Researcher: The target is a bacterial Nudix hydrolase domain-containing protein.

Target sequence: MVEPSYCPKCGAKTVWAIPAGDNRERPICEACEFVHYVNPSTVVGAVCVFEDKFVLCKRAIEPRTGYWTIPAGFLELRETAVAGAIRETLEEANAKIQIRALLAVYSIPFISQTQILFLADLLDPNISAGEESLEVGLFRWEDIPWDELAFPTVQWSLEHARKTLADPSLPPDFNSREPEPF

Starting minibinder: RRYERYVTKKQVRDLFNQMFEYVEYLYEKKGMSLDEALKKVKEDYKKYLKKEYGLSDEDAEELWKDFLDFMHPV

Here is the predicted structure of the unmutated complex.
């Protein structure tokens, strides 16, 4: 996430300070005192399955051009997570899907990102690369190019999807499970 | 990727997973800020890569940039 340096309301410079009644530093406009509440970005996507095969997209864009990923992208304003996942699969792979279940929620605090990933049924195996993909394909489990996956969440989600297909009662996956006393 | 002359894709994946786990450990268990954790991991793994695989500073820096991309999904 990029930290704001300028006020979105008036354009003046911001500084980090604790607003009245708050307990965290926020960017505050030096001119108009606007408090910029900055939130994590949300990524949505799906592990899409057709007859034991998984949809993967070979990235055409940075980061990790040439590596394989699942279809995913930033959630848009005024869009549900389900709608966003469906949109991203259509855009990246020309893939029509039906959402089966919530698969996983992954937290990547280092870049202030939350990922909401679904398990989906691919309705038509006739898929093709969108503009952000060099290539798309349907991969059997044994053919997945594990050493060429773009991000750790791709491996995590594929592994959890495989388990969930074998046991549909499995809960969604997440990567920060340590309980807090308070 | 110039550093791939020294390490295989499998070795890179294993390194990236180890580096990711180390950042998480420093942040979650040791209470470091994210910036401090990333700096520590970068320093430790650049030394490791030079010693174990002979990477130049330039090649180790390139690998570090790819690691940051690996951690930046989508």

Modeller: The structures and each mutation's effect are computed predictions, with no lab measurement behind them.

Researcher: What does K10→A + F70→M do to the binder?

Modeller: It is predicted to weaken binding. Originally, K10 in helix 2 lies against the target's D147, and F70 in helix 4 against its R64, F151 and P152. The variant has no reliable pose, so its contacts are unknown. The starting design remains the current lead.

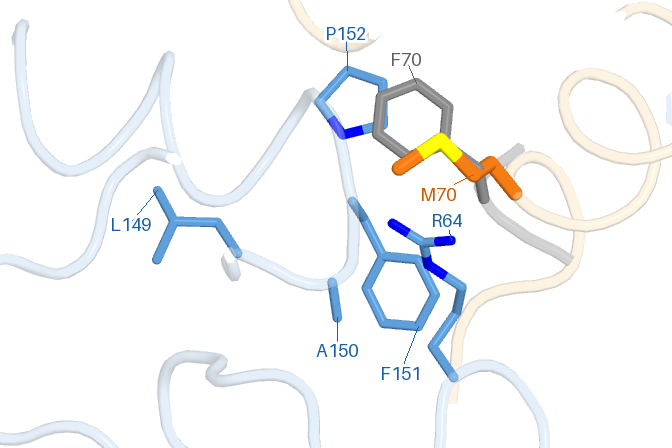
F70→M by the target's R64, F151 and P152, with the old side chain gray, the new one orange and target residues blue. In every panel, a dashed line is a polar contact in that particular model; a bond that most other predictions lack is treated as absent in the text.

Researcher: And D69→S + F70→L, both in helix 4?

Modeller: This is a poorer predicted binder, again without a dependable pose. Serine removes a negative charge near the target's E62, but also shortens a side chain that meets its P63 and R64. Leucine stays hydrophobic yet lacks the flat ring, which may matter beside the target's F151 and P152.

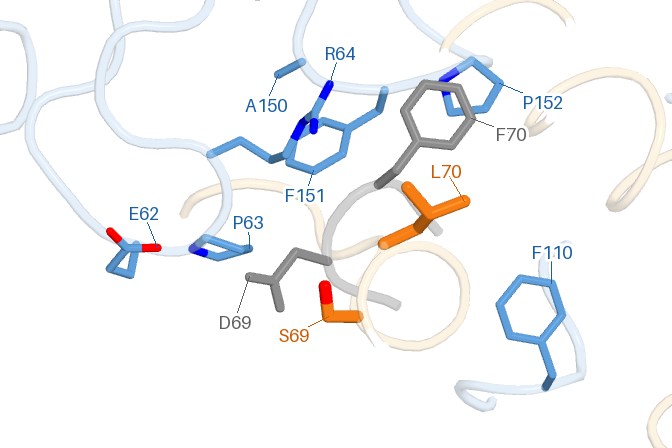
D69→S + F70→L near the target's E62, P63, R64, F151 and P152.

Researcher: How about K29→H + F70→T + P73→I?

Modeller: Predicted binding weakens. H29 gains a hydrogen bond to the backbone of the target's R177, but T70 loses its F151. In the binder's tail, P73 lay against the target's I108, Q115 and F151, with a backbone hydrogen bond to Q113, whereas isoleucine only grazes I111. Every F70 replacement so far fares poorly, though none comes alone.

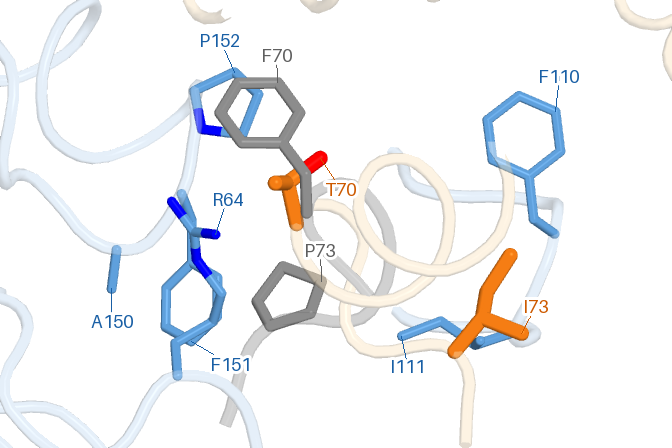
F70→T + P73→I near the target's R64, I111, F151 and P152, with the old binder laid onto the new pose.

Researcher: What comes of F20→Y + V74→Q?

Modeller: It is a better predicted binder and becomes the current lead. In helix 2, tyrosine keeps the ring against the target's W156 and trades its F110 for P152. At the tail's tip, valine's packing on the target's V43, G73 and F74 gives way to light, scattered touches. Polar groups may suit these spots, but the contacts don't clearly explain the gain.

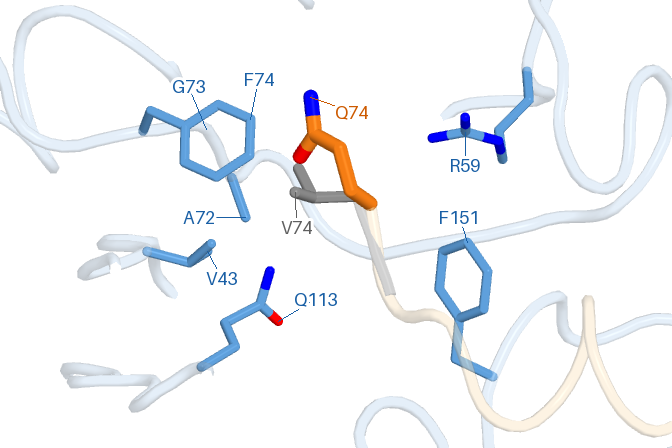
V74→Q among the target's V43, R59, G73, F74 and F151.

Researcher: Next, Q18→K + Y25→H + H72→F?

Modeller: Together they are predicted to weaken binding. Binder positions 18 and 25, in helix 2, have no consistent target contact before or after. In the tail, H72 rests on the target's I111, and phenylalanine adds its F110, yet the extra hydrophobic contact brings no net benefit.

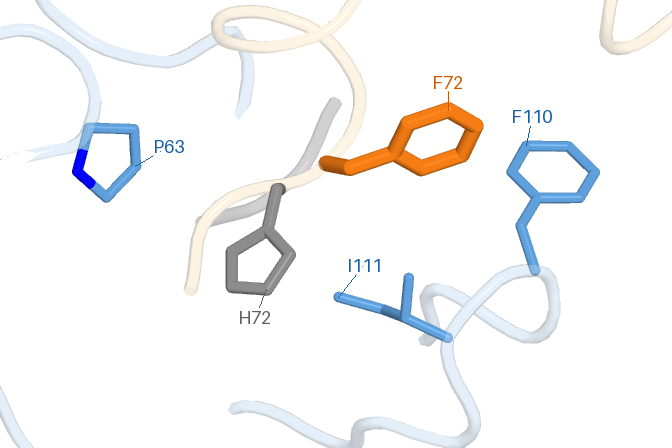
H72→F beside the target's F110 and I111.

Researcher: What about Y22→K + H72→F?

Modeller: That too is a poorer predicted binder. Position 22 in helix 2 makes no lasting target contact either way, and F72 again meets the target's F110 and I111. The shared mutation suggests the smaller, more polar histidine is preferable, though the contacts don't show why.

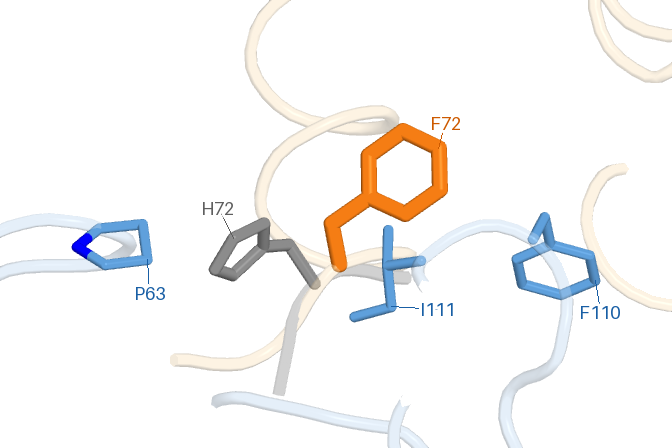
H72→F with the target's P63, F110 and I111.

Researcher: How does R13→M + E21→L fare, in helix 2?

Modeller: It is predicted to strengthen binding, and both mutations enter the current lead. M13 still rests on the target's D147, giving up arginine's salt bridge to it, packing on W146 and hydrogen bond to Q155. E21 had no regular partner, but leucine lies along the target's R177, P179 and E180, with a backbone-to-backbone hydrogen bond to E180. The binder's Y25 also gains the target's P179, while its D44 and Y45 gain F182. Engaging this C-terminal stretch plausibly outweighs the losses.

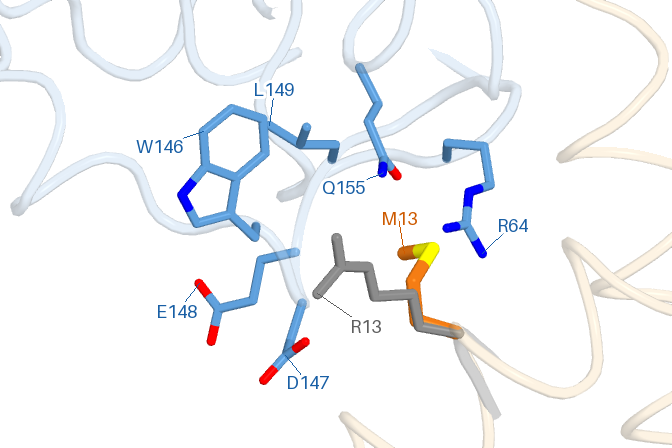
R13→M near the target's W146, D147 and Q155.

Researcher: Then M13→S + Y22→E?

Modeller: Predicted binding is essentially unchanged, so the current lead stays. Serine still meets the target's D147, suggesting position 13 needs little bulk. Y22, which now lies on the target's P181 and F182, becomes a glutamate on P179. The binder's Q18 gains a hydrogen bond to the target's E180 backbone, while its D44 loses F182, so the changes may cancel.

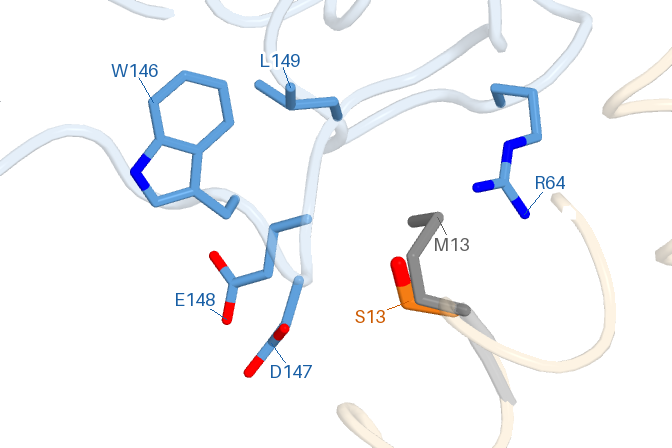
M13→S beside the target's D147 and L149.

Researcher: And M13→K + P73→Y?

Modeller: The result is a poorer predicted binder. Lysine restores a salt bridge to the target's D147, but tyrosine only brushes its F110 and I111. Proline had nestled against its I108, I111 and F151, with the backbone hydrogen bond to Q113. As in round 3, the compact, rigid proline seems to seat the tail better.

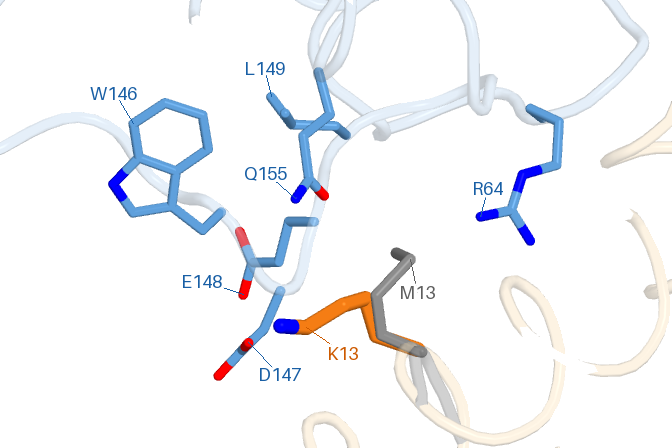
M13→K near the target's D147 and E148.

Researcher: What happens with K10→R + Y45→F?

Modeller: These conservative mutations are predicted to weaken binding. Arginine lies against the target's D147 just as lysine did. In helix 3, losing tyrosine's hydroxyl leaves position 45 scarcely touching the target's F182, which may account for the decline.

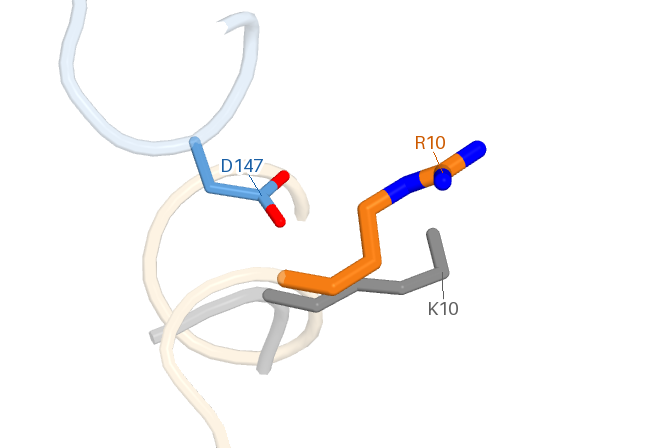
K10→R beside the target's D147.

Researcher: How does L21→F + Y45→Q compare?

Modeller: It is a poorer predicted binder than the current lead. F21 keeps the target's R177 and P179 and reaches W156, but loses E180, including the backbone hydrogen bond. Q45 still meets the target's F182, though without an aromatic ring. Either change could be responsible.

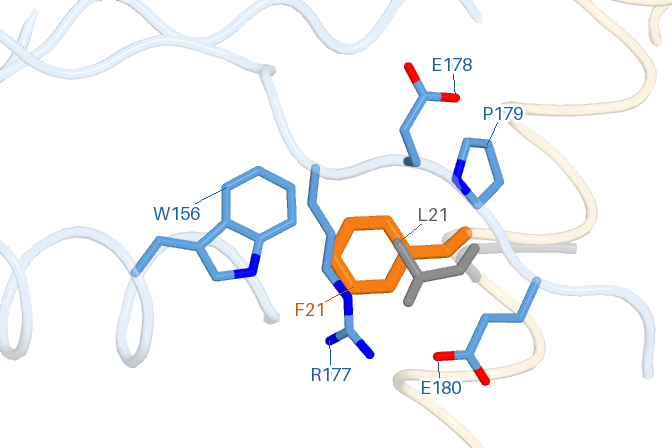
L21→F among the target's W156, R177, P179 and E180.

Researcher: And L21→F + L34→F?

Modeller: Predicted binding weakens again. F21 makes the same trade, while position 34 in helix 3 contacts the target's F110 with either side chain. The repeat suggests leucine fits the target's C-terminal stretch better than a bulky ring.

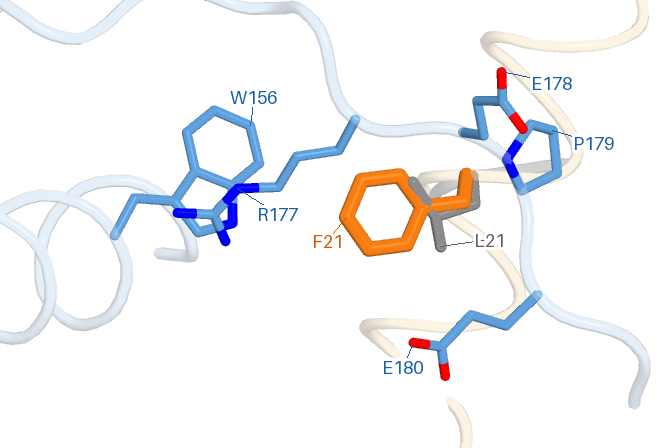
L21→F with the target's W156 and residues R177 to E180.

Researcher: What about E24→V + L34→F?

Modeller: This is a far poorer predicted binder, with no trustworthy pose. In the current lead, E24 in helix 2 hydrogen-bonds to the target's N175 and lies against P179. Valine's side chain cannot make that bond and is less suited to a helix. L34→F accompanied a milder decline last round, so suspicion falls on E24→V, without proof.

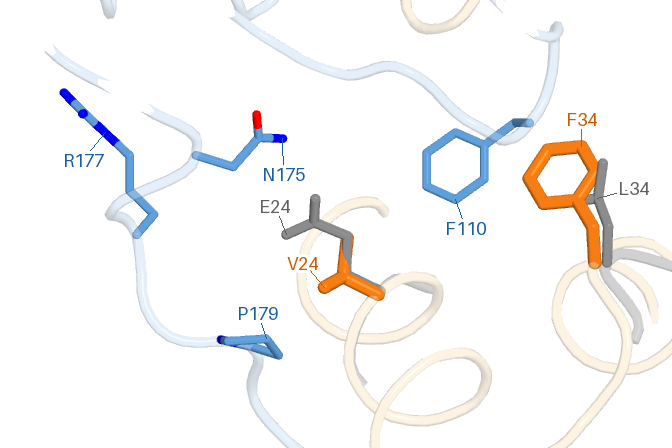
E24→V + L34→F near the target's F110, N175 and P179, with the variant laid onto the earlier design's pose.

Researcher: What does F16→I + Y45→S give?

Modeller: It is predicted to weaken binding greatly, and the pose shifts. F16 in helix 2 only skimmed the target's R64, whereas isoleucine sits on its P152. S45 still meets the target's F182, but the binder's M13 leaves D147 for F151 and P152. Removing two aromatic rings may disturb the binder's own packing.

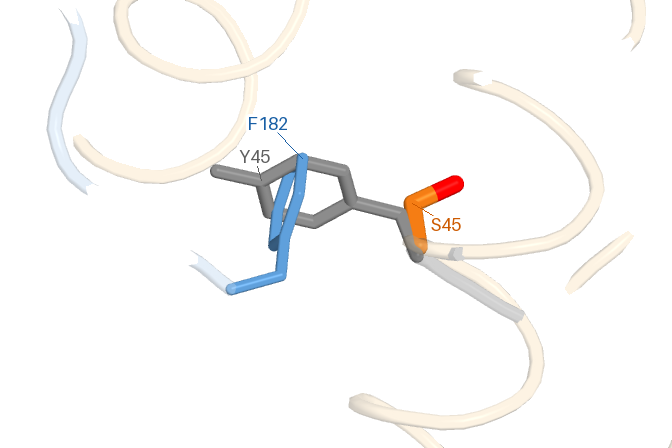
Y45→S beside the target's F182, with the old binder laid onto the new pose.

Researcher: And Q18→K + V23→L + M71→A?

Modeller: This is a better predicted binder, and all three carry into the current lead. K18 lightly touches the target's E180, P181 and F182, where glutamine had no stable contact, and its charge may suit the acidic E180. In helix 2, L23 keeps valine's contact with the target's F110. In helix 4, A71 gives up methionine's hold on F110 and just grazes I108. Leucine may fit better with methionine gone, but credit can't be divided, and Q18→K also featured in round 5's decline.

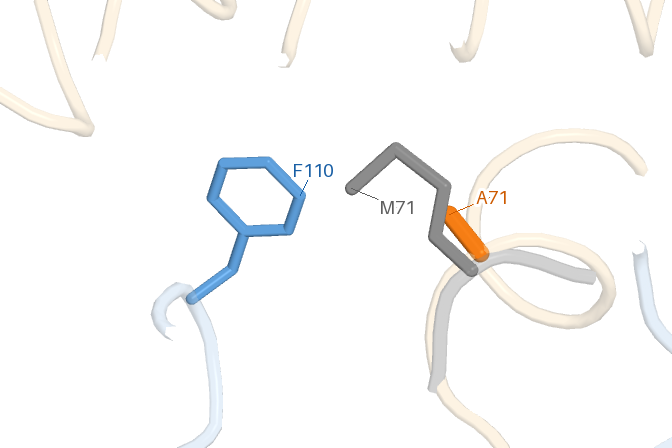
M71→A beside the target's F110.

Researcher: How about M13→F + N17→D + Y20→L, all in helix 2?

Modeller: Predicted binding weakens sharply. F13 keeps the target's D147 and swaps L149 for Q155. D17 exchanges asparagine's hydrogen bond to the target's Q155 for a salt bridge to R177. L20 retains tyrosine's current partners, the target's F110, P152 and W156, but has no ring to set against them. The binder's E24 also loses its bond to the target's N175. New salt bridges, including one from the binder's K29 to the target's E178, apparently don't compensate.

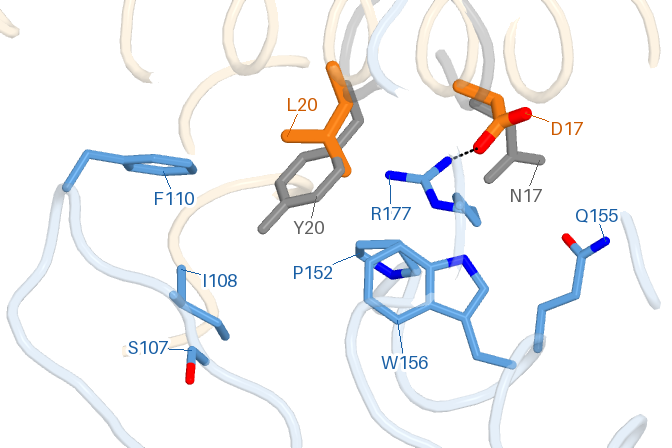
N17→D + Y20→L near the target's F110, P152, Q155, W156 and R177.

Researcher: And F16→A + Y22→I?

Modeller: It is a much poorer predicted binder, with a shifted pose. A16 glances off the target's P152 instead of R64, and position 22 goes from brushing its P179 to resting on F182. The binder's M13, N17 and Y27 lose the target's D147, Q155 and F110, respectively. Both rounds that shrink F16 move the pose, so it may brace the binder despite little target contact.

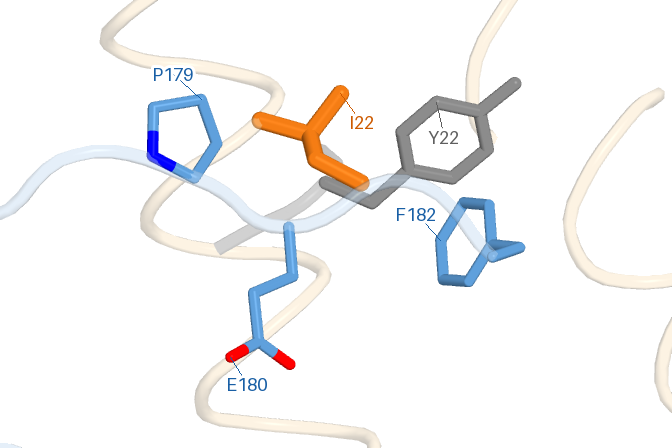
Y22→I near the target's P179, E180 and F182.

Researcher: Which design comes out best overall?

Modeller: Round 15's, a far better predicted binder than the start, with a confidently modelled interface. It carries R13→M + Q18→K + F20→Y + E21→L + V23→L + M71→A + V74→Q.

Final sequence: RRYERYVTKKQVMDLFNKMYLYLEYLYEKKGMSLDEALKKVKEDYKKYLKKEYGLSDEDAEELWKDFLDFAHPQ

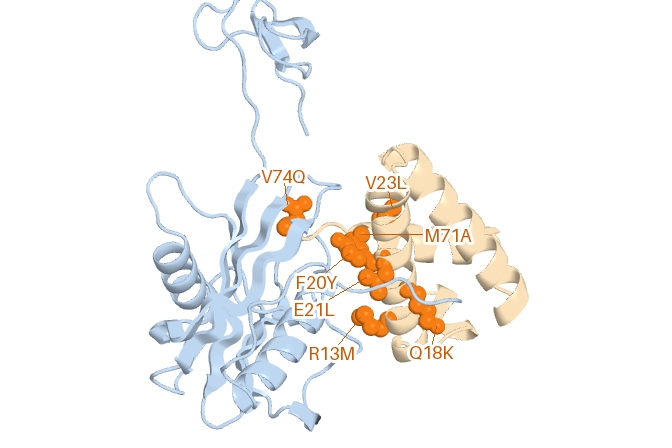
The final complex, with the target pale blue, the binder pale orange and side chains that differ from the start as orange spheres.

Researcher: So what does this target want from a binder?

Modeller: The predictions favor hydrophobic cover for two regions, though the mutations always come in groups, so single-position preferences are inferences. Around the target's F110, F151, P152 and W156, they favor binder rings at Y20, Y27 and F70, leucines at 23 and 34, and proline at 73, with a small residue at 71 and histidine at 72. Along the target's R177 to F182, they favor the binder's L21 and tyrosines at 25, 45 and 48.

The favored polar links run from the binder's K9, N17 and E24 to the target's E148, Q155 and N175, respectively. Binder position 13 appears to need no positive charge. The predictions argue against shrinking the binder's F16, putting phenylalanine at 21 or 72, replacing F70 or P73, making position 24 nonpolar, or giving up close packing for an extra salt bridge.